Side-chain substitutions in a nanobody against a threonine/serine exporter-like domain

A protein surface that mixes charged and nonpolar groups poses a double problem: a binder must cover the nonpolar atoms without stranding the charges away from water. This site, on a threonine/serine exporter-like N-terminal domain-containing protein from Lachnospiraceae, placed methionine, alanine and phenylalanine among acidic and basic residues.

Target sequence: MENEDKKVLDLSMEAGRILLDAGAEIFRVEETIKRIAMAFGIEKCSPFVMSTGIFLTAENEEGEMYASVKHIPIQGAKLHRIAAVNQLSREIVEGKYTIEEAEKKTGRN

Starting nanobody: EVQLVESGGGLVQAGESLRLSCAASGSGDTLYAMGWYRQPPGKQREGVAAIYLAGETKYAESVKGRFAISKANAKNTVYLQMNSLRPEDTAVYYCKVSDFDDSYWGQGTQVTVSS

Numbering ran sequentially along each chain, without an antibody scheme. All structures and binding effects came from computation rather than measurement. Each candidate was made from the best design so far, called the parent, and all substitutions were in the nanobody.

1. The first candidate carried Y32I/K96R/S98R/F100A. Binder Y32 had hydrogen-bonded to target R35, and F100 had rested against target E31, K34, R35 and M38. Binder K96 had formed a salt bridge with target E43, which S98 grazed. The candidate scored below the parent and had no reliable pose. Removing two aromatic rings may have left the helix poorly covered.

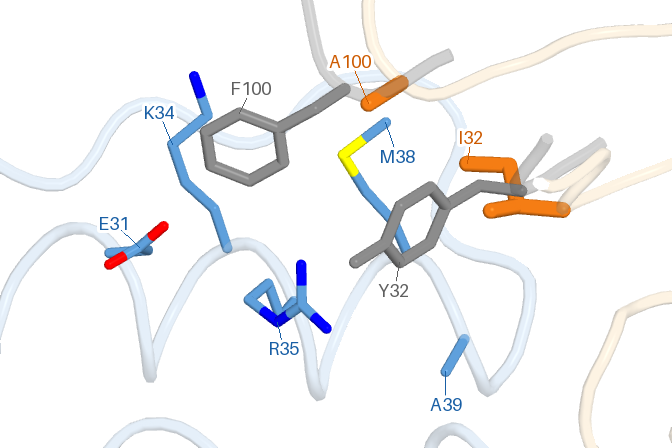
Y32I and F100A near target E31, K34, R35, M38 and A39, with old side chains gray, new ones orange and target residues blue. Dashes in these pictures mark polar contacts in a single prediction; the text follows the consensus of the predictions, so the two can differ.

2. In A33V/L53F/K58R/D99T, the replaced lysine had paired with target D5 and E61 and hydrogen-bonded to the G41 backbone. Binder A33 had touched target E43, L53 had met target A39 and V93, and D99 had brushed target M38. Predicted affinity fell. The candidate could not be placed confidently, so its contacts offered no explanation.

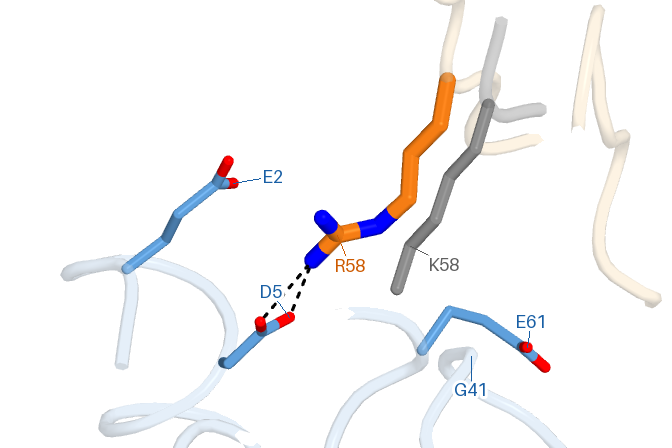
K58R beside target E2, D5, G41 and E61.

3. Y52S/E56D shortened two CDR2 side chains. Binder Y52 had lain against target G41 and hydrogen-bonded to E43, while E56 had scarcely reached target F40. The modelled interaction got weaker, and no dependable pose emerged. Serine kept a hydroxyl but probably lacked the reach and surface of tyrosine.

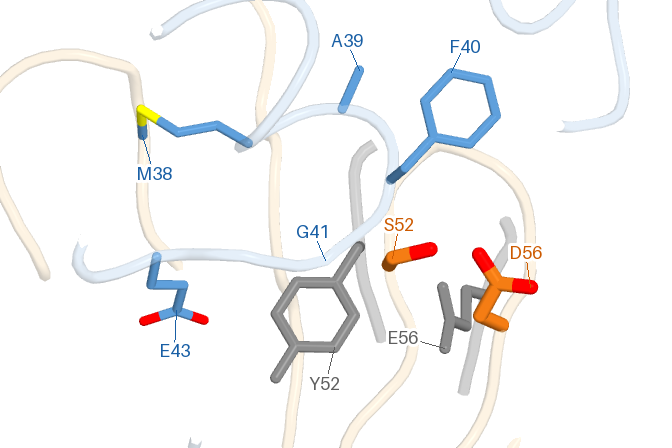
Y52S and E56D near target F40, G41 and E43.

4. Y32F/Y52K/K96S/D99E altered the tyrosine bonded to target R35, the tyrosine and lysine bonded to target E43, and an aspartate skimming target M38. The set was predicted to destabilize the complex. Its geometry was uncertain, but losing several polar partners at once was a plausible cause.

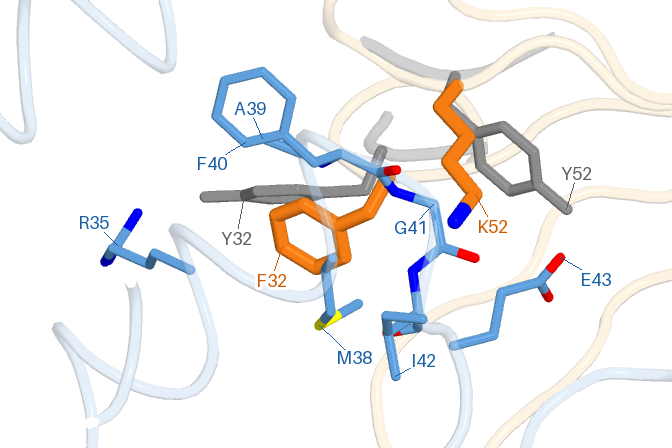
Y32F and Y52K, overlaid on the parent's pose, near target R35, M38 and E43.

5. D99L/F100W enlarged neighboring CDR3 residues, the first marginally touching target M38 and the second lying along the helix from target E31 to M38. This candidate was expected to be a weaker binder. No convincing pose was found, and either the larger ring or the added leucine might have fitted badly.

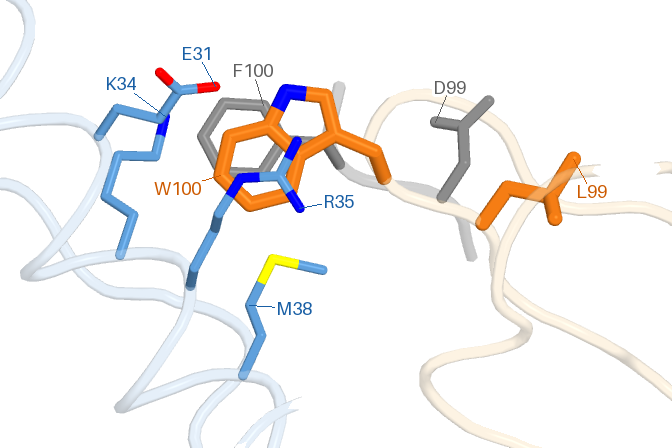
F100W and D99L beside target E31, K34, R35 and M38.

6. A54M/E56R changed two CDR2 residues near target F40. Binder A54 had packed against it and shared a backbone hydrogen bond with target A39, whereas E56 had only grazed it. Predicted affinity rose sharply, and the candidate became the parent. M54 kept the backbone bond and contacted target A39, F40, I92, G95 and Y97. R56 formed a salt bridge with target D5, touched E4 and hydrogen-bonded to the F40 backbone, although binder K96 lost its bridge to target E43. Fuller nonpolar packing and a charge reversal beside acidic residues could both have helped, but their shares could not be separated.

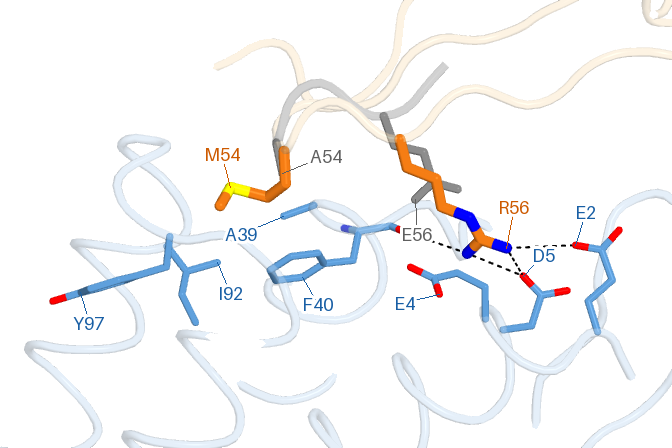
A54M and E56R among target E4, D5, A39, F40, I92 and Y97.

7. T30N/M54L replaced a threonine touching target V93 and the newly installed methionine beside target F40. The candidate scored far below the parent. N30 made no lasting contact, and L54 kept much of the packing but lost target Y97 and the backbone bond to A39. Binder Y32 also let go of target R35 and A39. Branched leucine, or the loss of the threonine contact, may have shifted the loops.

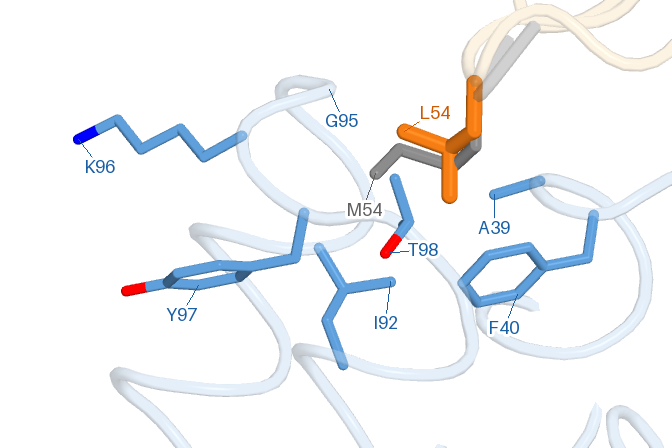
M54L near target A39, F40, I92, G95 and Y97.

8. D29G/D99T/D101K/D102N replaced four aspartates. Binder D99 had brushed target M38, and the others had made no steady contact. The modelled interaction got stronger, and all four substitutions were carried forward. T99 still only brushed target M38 and the rest remained unengaged, so direct contacts did not explain the gain. A less negative binder may have been repelled less by this acidic target.

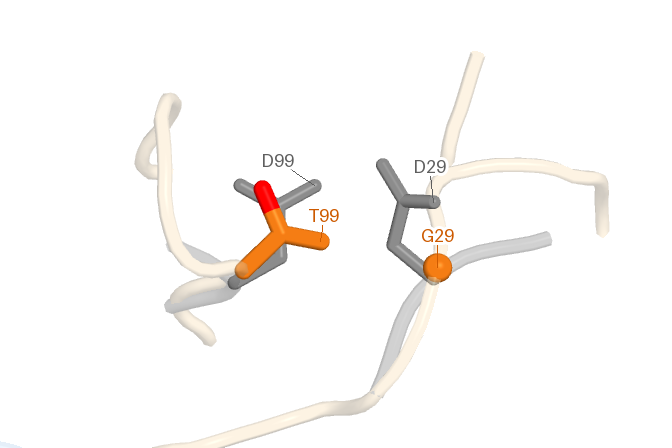
D99T and D29G, with no target residue close enough to be drawn.

9. Y32F/M54P removed the hydroxyl from the tyrosine bonded to target R35 and put proline where the backbone had bonded to target A39. Predicted affinity fell steeply. Both hydrogen bonds disappeared: F32 lay against target M38 and E43, and P54 against target F40, G95 and Y97. Proline has no backbone NH to donate, and the two lost bonds probably outweighed a new salt bridge from binder R56 to target E4.

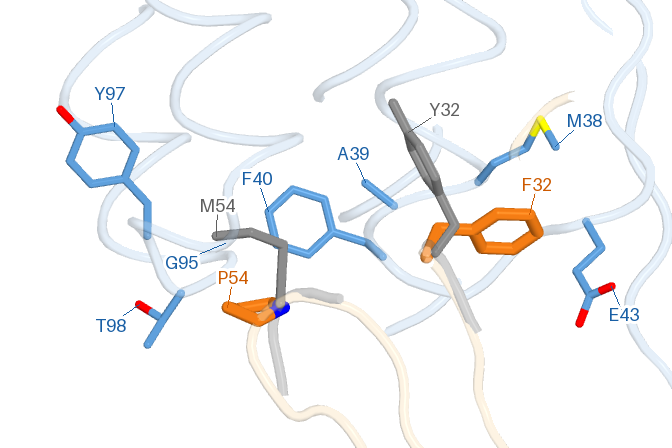
M54P and Y32F near target M38, A39, F40 and E43, with the parent overlaid on the candidate's pose.

10. In Y32K/S98I, the outgoing tyrosine had covered target R35, M38 and A39, and the serine had lightly touched target M38 and E43. The pair was predicted to destabilize the complex greatly, and the pose was unresolved. Lysine offered no ring and may have been repelled by target R35.

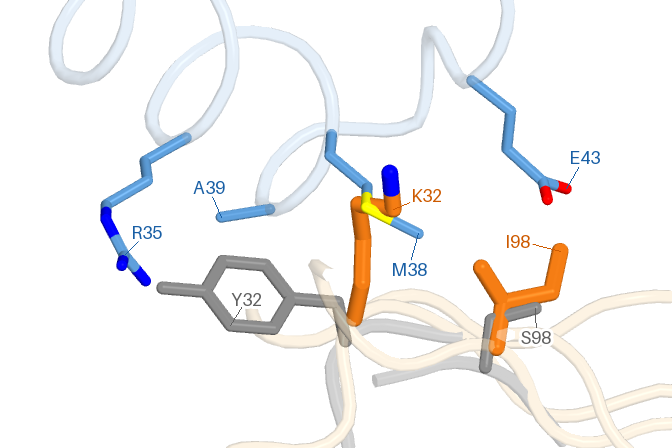
Y32K and S98I, overlaid on the parent's pose, near target R35, M38, A39 and E43.

11. A33M/Y52Q/R56V/F100M spanned all three CDRs. In the parent, A33 grazed target E43, Y52 hydrogen-bonded to target E43 and E61, R56 paired with target E2 and D5, and F100 covered target E31, K34 and R35. The candidate was expected to be a much weaker binder. It had no trustworthy pose, possibly because salt bridges and aromatic packing were removed together.

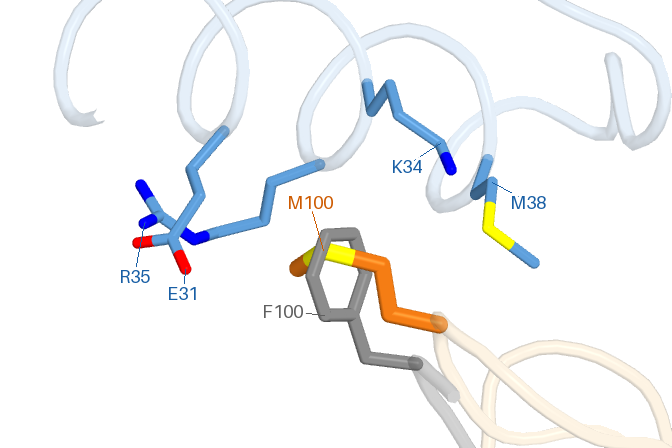
F100M beside target E31, K34, R35 and M38.

12. Y32F/R56F put phenylalanine in place of both the tyrosine bonded to target R35 and the arginine bridging target E2 and D5. The modelled interaction got much weaker, with no clear binding geometry. Phenylalanine could supply neither a hydroxyl nor a charge, suggesting that bulk alone was insufficient at one or both positions.

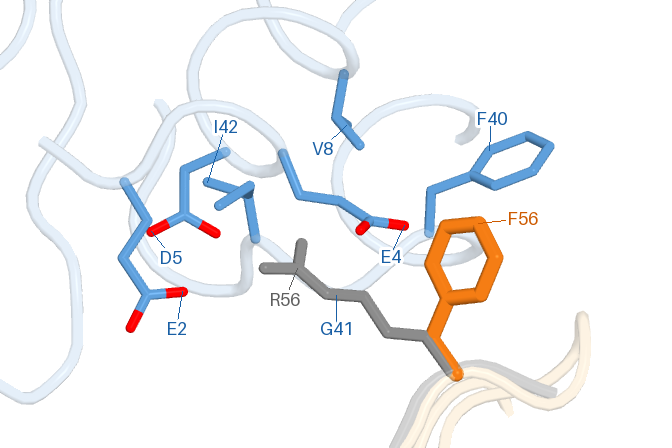
R56F, overlaid on the parent's pose, near target E2, E4, D5 and F40.

13. A33Y/T99D/F100Y/N102D introduced two tyrosines and restored two aspartates. Binder F100 had packed against target E31, K34 and R35, A33 and T99 had skimmed target E43 and M38 respectively, and N102 had lacked a steady partner. The candidate scored below the parent. Y100 contacted target R35 and M38, Y33 only grazed target E43, and neither aspartate engaged. Binder Y32 lost its hold on target R35 and A39. The new tyrosines may have displaced it, and the returning negative charge may have added repulsion.

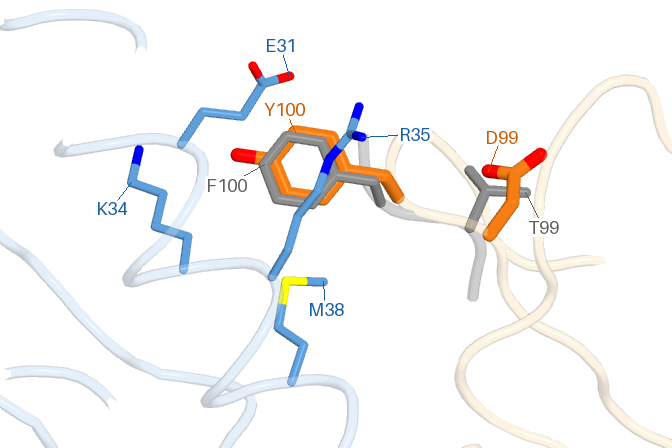
F100Y and T99D near target E31, K34, R35 and M38.

14. A33H/M54R exchanged the alanine at the edge of target E43 and the methionine resting on target A39 and F40. Predicted affinity fell by a wide margin. H33 still hardly reached target E43, while R54 kept the backbone bond and packing, touched target G95 and added hydrogen bonds to the target backbone at I92 and Y97. These contacts did not account for the loss, although drawing a charge out of water into nonpolar surroundings may have been costly.

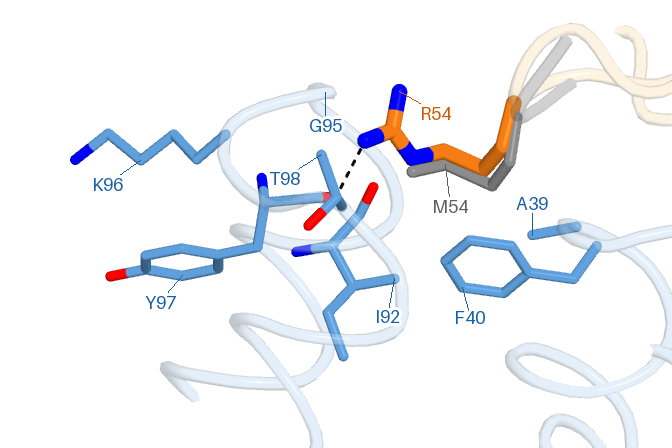
M54R near target A39, F40, I92 and Y97, with the parent overlaid on the candidate's pose.

15. Y52N/K58M replaced the tyrosine bonded to target E43 and E61 and the lysine paired with target D5 and E61. The candidate scored about level with the parent, which was retained. The nanobody adopted a different pose, with N52 against target F55 and M58 against target M50, G53, I54 and F55. This nonpolar patch may have compensated, so the tie did not show that the old residues were dispensable at the original site.

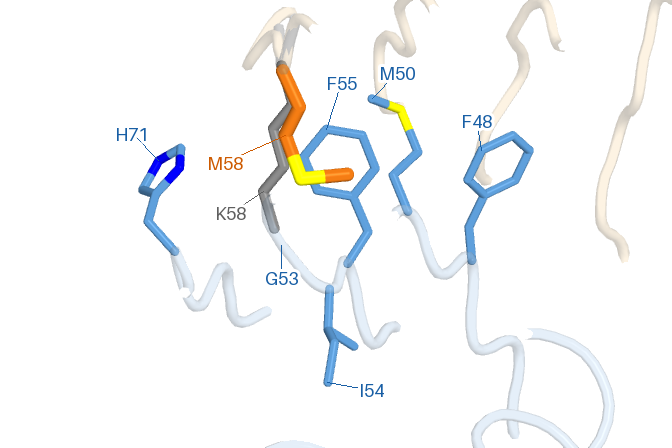
K58M near target M50, G53, I54 and F55, with the parent overlaid on the candidate's pose.

16. In R56Y/K96Y/S98G/F100V, the outgoing arginine had bridged target E2 and D5, and the phenylalanine had covered target E31, K34 and R35. Binder S98 had brushed target M38 and E43, while K96 had no steady partner. The candidate scored far below the parent and could not be positioned reliably. Lost charge pairing and reduced helix coverage were likely contributors.

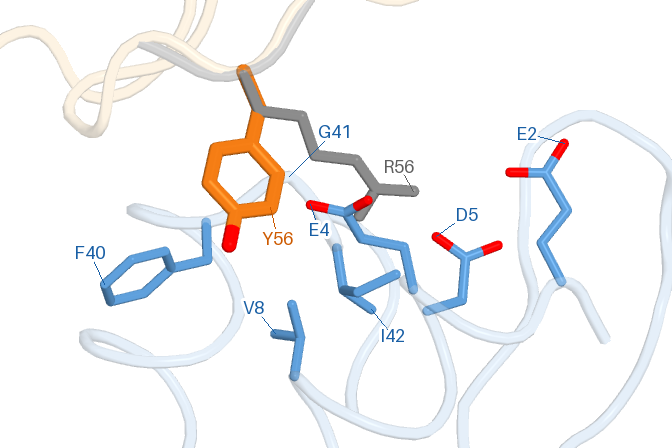
R56Y, overlaid on the parent's pose, near target E2, E4, D5 and F40.

The best design was candidate 8, which combined A54M/E56R with D29G/D99T/D101K/D102N. It scored far above the starting nanobody, and its interface was predicted with moderate confidence.

Final nanobody: EVQLVESGGGLVQAGESLRLSCAASGSGGTLYAMGWYRQPPGKQREGVAAIYLMGRTKYAESVKGRFAISKANAKNTVYLQMNSLRPEDTAVYYCKVSTFKNSYWGQGTQVTVSS

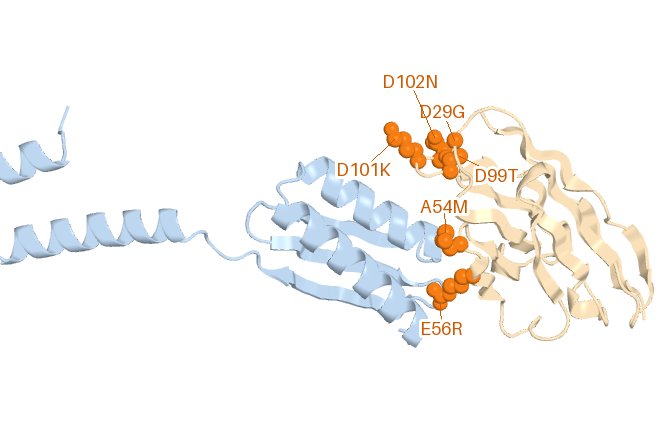
The final complex, with the target pale blue, the binder pale orange and side chains that differ from the start as orange spheres.

The predictions favored a binder that met the target's acids with positive charge: R56 toward target E2 and D5, K58 toward target D5 and E61, and fewer aspartates in the surrounding binder loops. At binder position 54 they favored flexible, uncharged methionine against target A39 and F40, with the backbone hydrogen bond intact and binder L53 packed alongside. Aromatic binder residues completed the interface, with Y32 hydrogen-bonded to target R35, Y52 to target E43 and E61, and F100 lying along the helix.

The predictions disfavored candidates that replaced binder Y32, R56 or F100, or put leucine, proline or arginine at position 54. Because every candidate carried several substitutions, these preferences were better supported as a combined pattern than as rules for single residues.